# Nanobody mutations against a DUF4325 domain-containing protein

The target is a DUF4325 domain-containing protein from Bacteria candidate phyla.

Target sequence: MKTIKLIHFGKNLVSRPIAKQVFLAAEVNKFEVMFDCKGVEFMSSSFADELFAKGKDRFGKKFKITNLNNQPLLVEIIKQSFITRDKFTVV

Starting nanobody, numbered sequentially along the chain: QVQLQESGGGLVQPGGSLRLSCSASGSNSVLLRMGWYRQALGKQRELVANIGLRGGTRYIDSVKGRFTISRDNAKNMVYLQMNSLKPEDTAVYFCNALILRIGNDISTDDYWGQGTQVTVSS

The predicted pose of the binder on its target:
Amino acid sequence: MKTIKLIHFGKNLVSRPIAKQVFLAAEVNKFEVMFDCKGVEFMSSSFADELFAKGKDRFGKKFKITNLNNQPLLVEIIKQSFITRDKFTVV
Amino acid sequence: QVQLQESGGGLVQPGGSLRLSCSASGSNSVLLRMGWYRQALGKQRELVANIGLRGGTRYIDSVKGRFTISRDNAKNMVYLQMNSLKPEDTAVYFCNALILRIGNDISTDDYWGQGTQVTVSS
């Protein structure tokens, strides 16, 4: 299980290209990963959709997003990305 | 944890109909996606149909027009109406749910039922 520290990609995670770079890092680790949000100050809905919502079918039941304590806006953005995406990716 | 229970399987003649039901019980987790998979003897498990929380559906080509997936979010139920059944539809049918857990961490989990046999033969 590999921890990917999102702060390594920036404090303000706002673009789909950056989300795709994070996704590639997860793929290198066979999607046996956790995402660590410590130090992240902002995340856009488009970033969350590209990484977490589109990726949920690849990560399966081993997927976690951690260090969201005292980060209610990040929690809400991530939650809404899962709820809003109703399209299914090919697996 | 979430438990899935299928019902409605059985023996039916070609051209017949069956309605599968699956109930989800357990935690107050968000059921993002529910669906049906099937596994025929000697074959890999395959998707039949999925339905999202907001009602978006996907079907494999071999069942389009014959099968209809639906869900009742208030009851945590998913249904598969199977019409115009063919011998090729014979399989064990599994209910599946993808849930979202929000606590100290955010995660997703897949849950599976034990399966219900559908047999289509003359």

All structures and effects described here are computational predictions, and none has been confirmed by experiment.

## I106S

The CDR3 mutation I106S causes a large predicted loss. In the parent, here the starting nanobody, I106 forms a backbone hydrogen bond with target I65 and rests against target I65, L68, V75 and I78. The variant has no reliably modelled binding mode, probably because a small, polar serine cannot fill this hydrophobic patch.

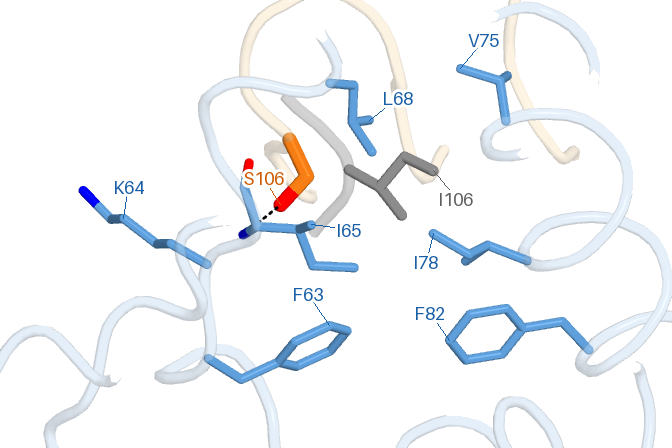
I106S near target I65, L68, V75 and I78, with the old side chain in gray, the new one in orange and target residues in blue. Here and below, any dashes link polar atoms that lie close in one sampled model; the discussion ignores those that don't recur across predictions.

## L100F

L100F, also in CDR3, underperforms the parent in silico by a wide margin. The leucine lies against target K79 and F82, whereas the variant's placement on the target is uncertain. Both side chains are hydrophobic, so the larger, rigid ring may be the wrong shape for this space.

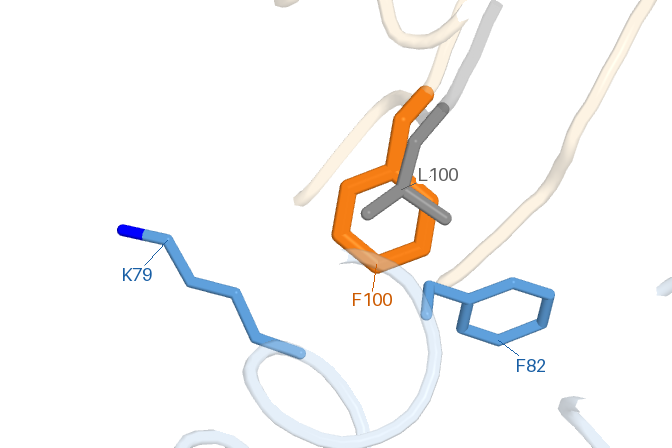
L100F beside target K79 and F82.

## R33F

In CDR1, R33F gives a predicted loss. The arginine forms a salt bridge with target D57 and contacts target F88. Phenylalanine keeps F88 and reaches target K56, but cannot pair with an acid, which plausibly explains the loss. Binder R54 gains a contact with target T84, while binder L98 and T108 lose theirs.

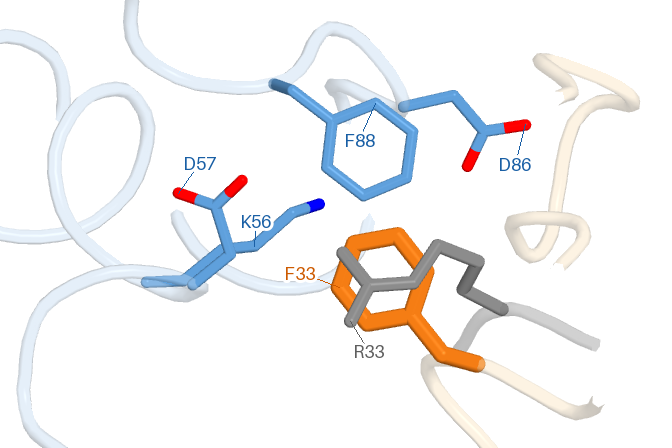
R33F with target K56, D57, D86 and F88.

## T108N

The CDR3 variant T108N underperforms in silico. Threonine sits against target F82. Asparagine instead contacts target F63 and hydrogen-bonds to the backbone of target G60 and F63, while the nanobody shifts and binder L98 leaves target K56. The new bonds apparently do not compensate for the lost nonpolar packing.

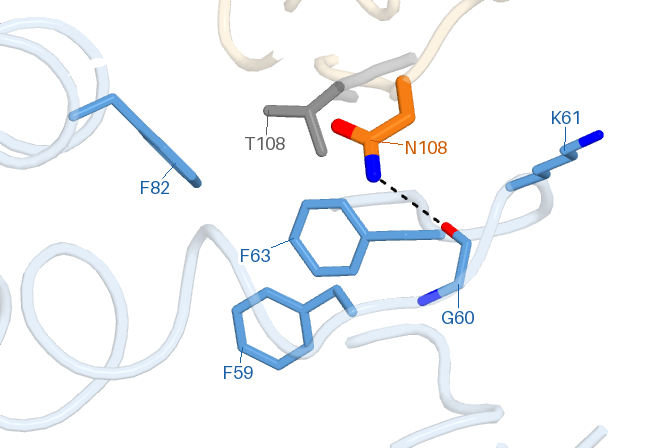
T108N among target G60, F63 and F82.

## L98K

L98K in CDR3 outperforms the parent in silico and becomes the new parent. Leucine packs against target K56, while lysine only grazes target K56 and D57. A positive charge near D57 may help, but these sparse contacts do not establish a cause.

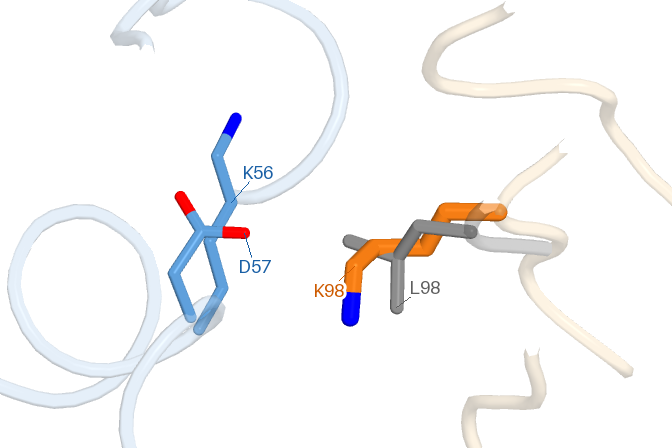
L98K near target K56 and D57.

## I102D

A large predicted loss follows the CDR3 mutation I102D. The parent's isoleucine contacts target K79, and with aspartate no dependable complex emerges. Although an acid could in principle pair with lysine, the result suggests that this position needs nonpolar contact with the lysine's hydrocarbon stem.

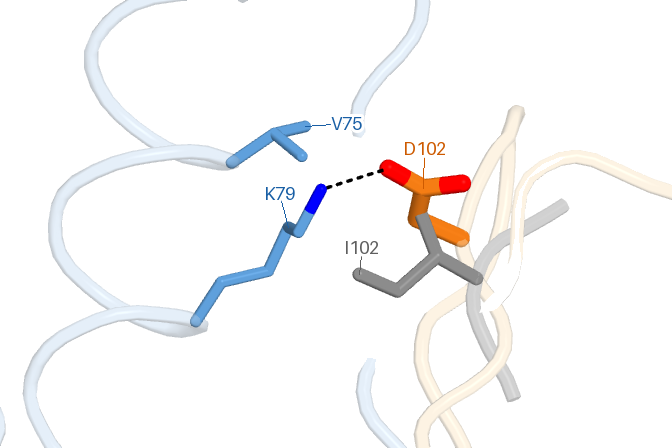
I102D near target V75 and K79.

## L53Y

The CDR2 mutation L53Y yields a predicted gain and is carried forward alongside L98K. Like leucine, tyrosine contacts target I83 and keeps a backbone-mediated hydrogen bond with target D86. Binder K98 also gains a hydrogen bond to the backbone of target K56. The ring may cover I83 more fully, although the benefit could be partly indirect.

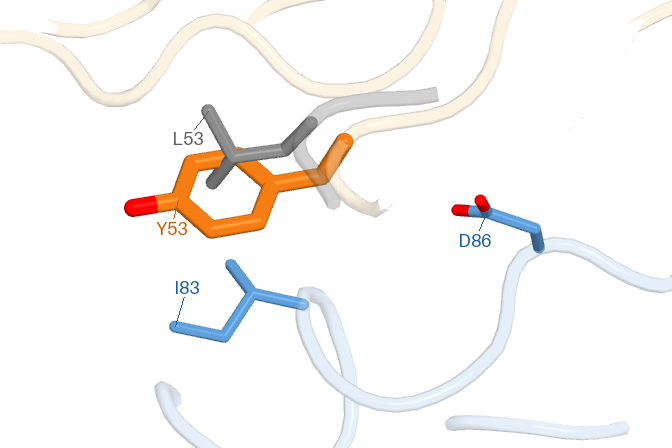
L53Y beside target I83 and D86.

## Y53G

At the same position, Y53G underperforms the parent in silico. The hydrogen bond with target D86 survives, but glycine has no side chain to lay against target I83. Binder V30 picks up a contact with I83, apparently an insufficient substitute, and tyrosine stays.

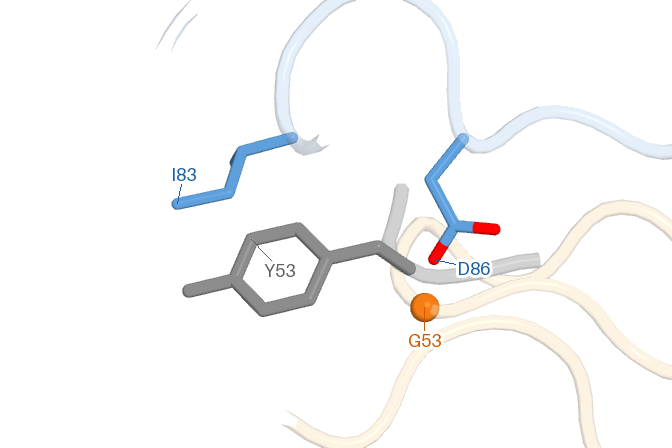
Y53G beside target I83 and D86.

## S107A

S107A in CDR3 leaves the prediction essentially unchanged and is not adopted. Serine and alanine both only brush target F63 and K64, so the hydroxyl appears to contribute little.

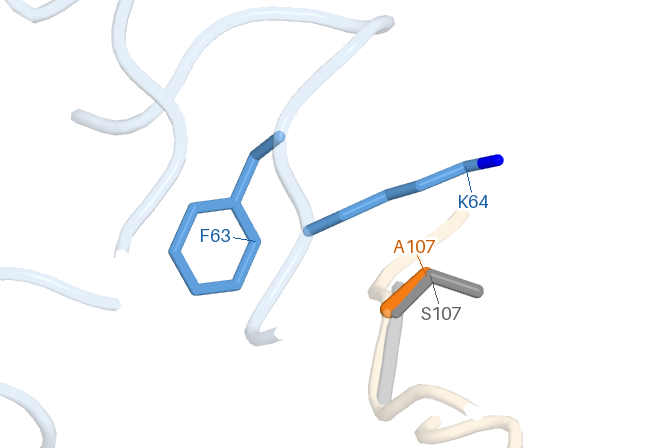
S107A near target F63 and K64.

## G52T

With G52T in CDR2, the variant outperforms in silico and replaces the parent. Glycine hardly reaches target D86 and F88, whereas threonine packs against target D86, K87 and F88, probably filling a gap beside this loop.

The surrounding contacts also rearrange. Binder V30 reaches target K79, binder L32 reaches target I83, and binder R33 gains a backbone-mediated hydrogen bond with D86. Binder R54 and G55 give up their hydrogen bonds with D86, and R54 leaves target T84.

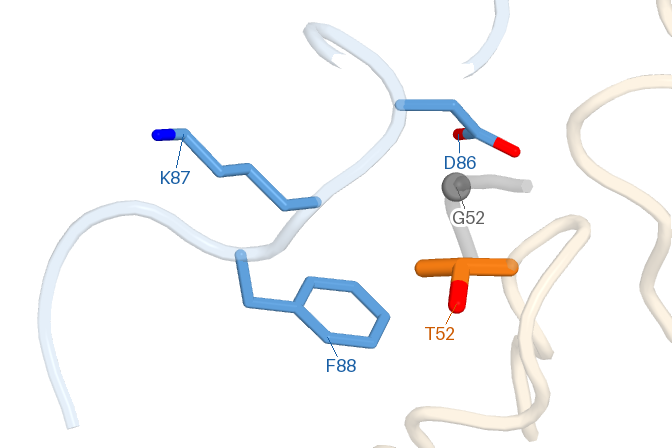
G52T with target D86, K87 and F88.

## R33L

R33L produces a predicted loss. In the current parent, R33 forms a salt bridge and a backbone-mediated hydrogen bond with target D86, hydrogen-bonds to the backbone of target K87 and contacts target F88. Leucine retains only the F88 contact. Binder T52 and R54 form new interactions with D86, but binder L32, T52 and Y53 each lose an interaction. As with phenylalanine, nonpolar contact seems unable to replace arginine's polar bonds.

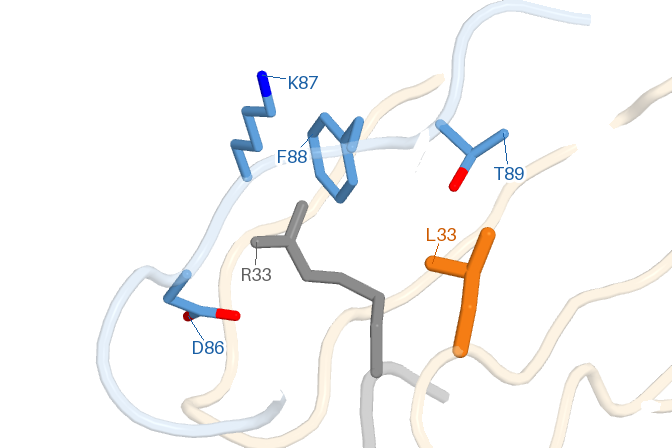
R33L with target D86, K87 and F88.

## G56E

The CDR2 variant G56E performs on a par with the parent in silico and is not retained. Glutamate turns a marginal contact with target F88 into direct packing. A charged side chain may simply gain little from an aromatic surface.

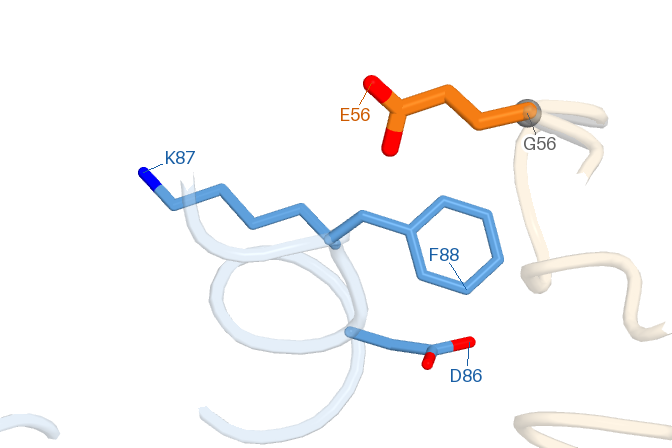
G56E near target D86, K87 and F88.

## T108V

T108V brings no appreciable predicted change, so the parent stands. Valine keeps threonine's contact with target F82 and adds target K56 and F63. Binder K98 gains packing against K56 and a salt bridge with target D57, and binder L32 reaches target D86, but binder R33 loses its salt bridge with D86. These changes may offset one another.

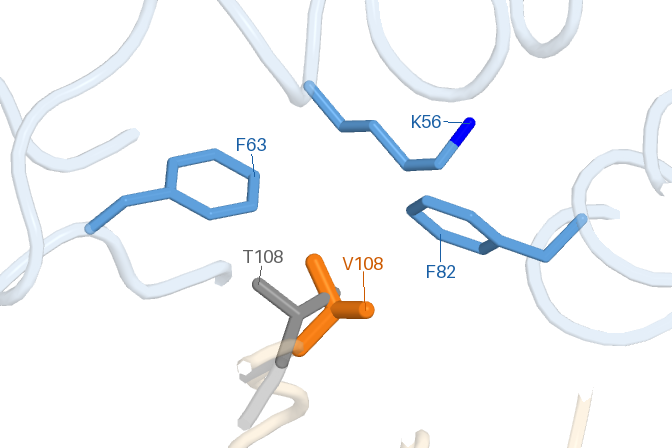
T108V among target K56, F63 and F82.

## R33K

R33K underperforms the parent in silico. Lysine keeps the contact with target F88 but none of arginine's polar bonds with target D86 and K87. Positive charge alone therefore seems insufficient. All three substitutions at this position point to a role for the guanidinium group, which can donate several hydrogen bonds at once.

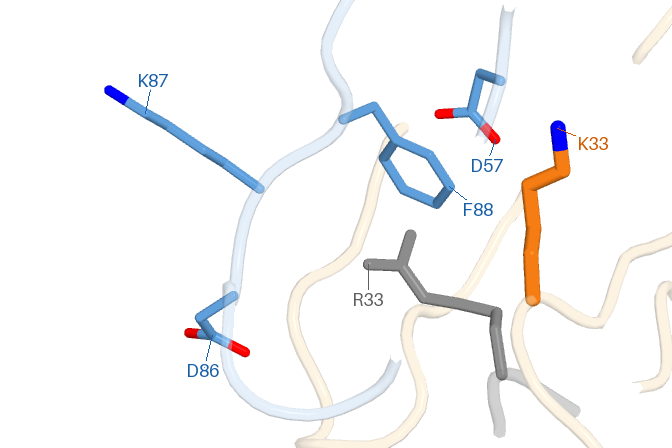
R33K with target D57, D86, K87 and F88.

## D105L

For D105L in CDR3, the predicted loss is large. Aspartate contacts target T66, and leucine keeps that contact and adds target K64, while binder N104 loses its contact with target N69. These modest changes do not account for the size of the effect. The acid may support the loop's shape or complement the nearby lysine.

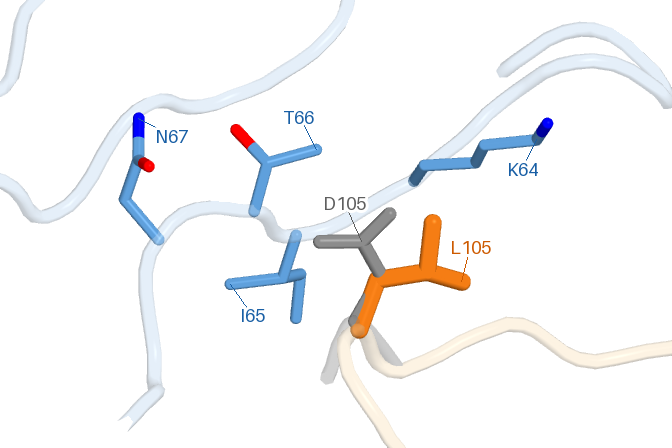
D105L near target K64, T66 and N67.

## T108I

T108I roughly matches the parent in silico and is not kept. Like valine, isoleucine adds target K56 and F63 to the existing contact with target F82, and binder K98 gains a salt bridge with target D57. Threonine, valine and isoleucine are all β-branched and all reach F82, which may explain why they are interchangeable while asparagine is not.

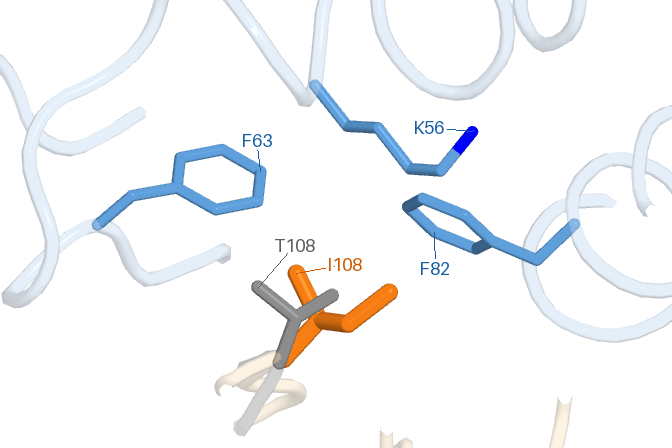
T108I among target K56, F63 and F82.

## Final design and target preferences

The best design combines G52T, L53Y and L98K. It far outperforms the starting nanobody in silico, and its interface is predicted with confidence.

Final sequence: QVQLQESGGGLVQPGGSLRLSCSASGSNSVLLRMGWYRQALGKQRELVANITYRGGTRYIDSVKGRFTISRDNAKNMVYLQMNSLKPEDTAVYFCNAKILRIGNDISTDDYWGQGTQVTVSS

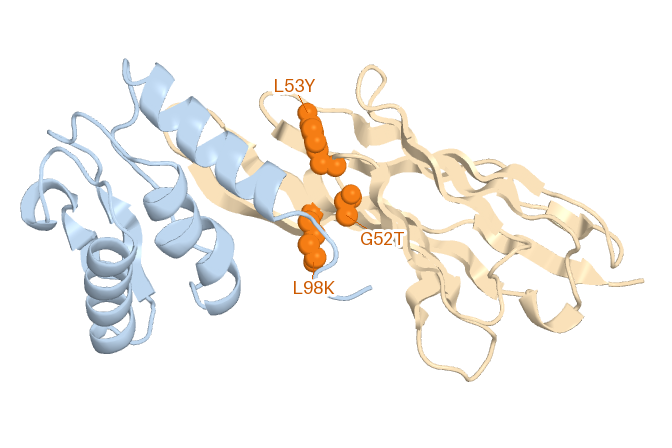
The final complex, with the target in pale blue, the binder in pale orange and the side chains that differ from the start as orange spheres.

In CDR3, the predictions favor branched aliphatic side chains: I106 on the target's I65, L68, V75 and I78 patch, L100 against target K79 and F82, and I102 along target K79. Backbone hydrogen bonds from binder I106 and N104 to target I65 and L68, respectively, accompany this packing. Aspartate is preferred to leucine at binder position 105, and position 108 accepts any of the β-branched residues beside target F82. Lysine is favored over leucine at binder position 98, for reasons that remain unclear.

CDR1 and CDR2 cover the target from I83 to F88. Here the predictions favor arginine at position 33 for its polar bonds with target D86 and K87, threonine at 52 against target D86, K87 and F88, and tyrosine at 53 over target I83. Binder positions 56 and 107 tolerate the single substitution tried at each.

The largest predicted penalties come from serine at binder position 106, phenylalanine at 100, aspartate at 102 and leucine at 105. The predictions also argue against glycine at 53, asparagine at 108 and replacing R33, even with lysine.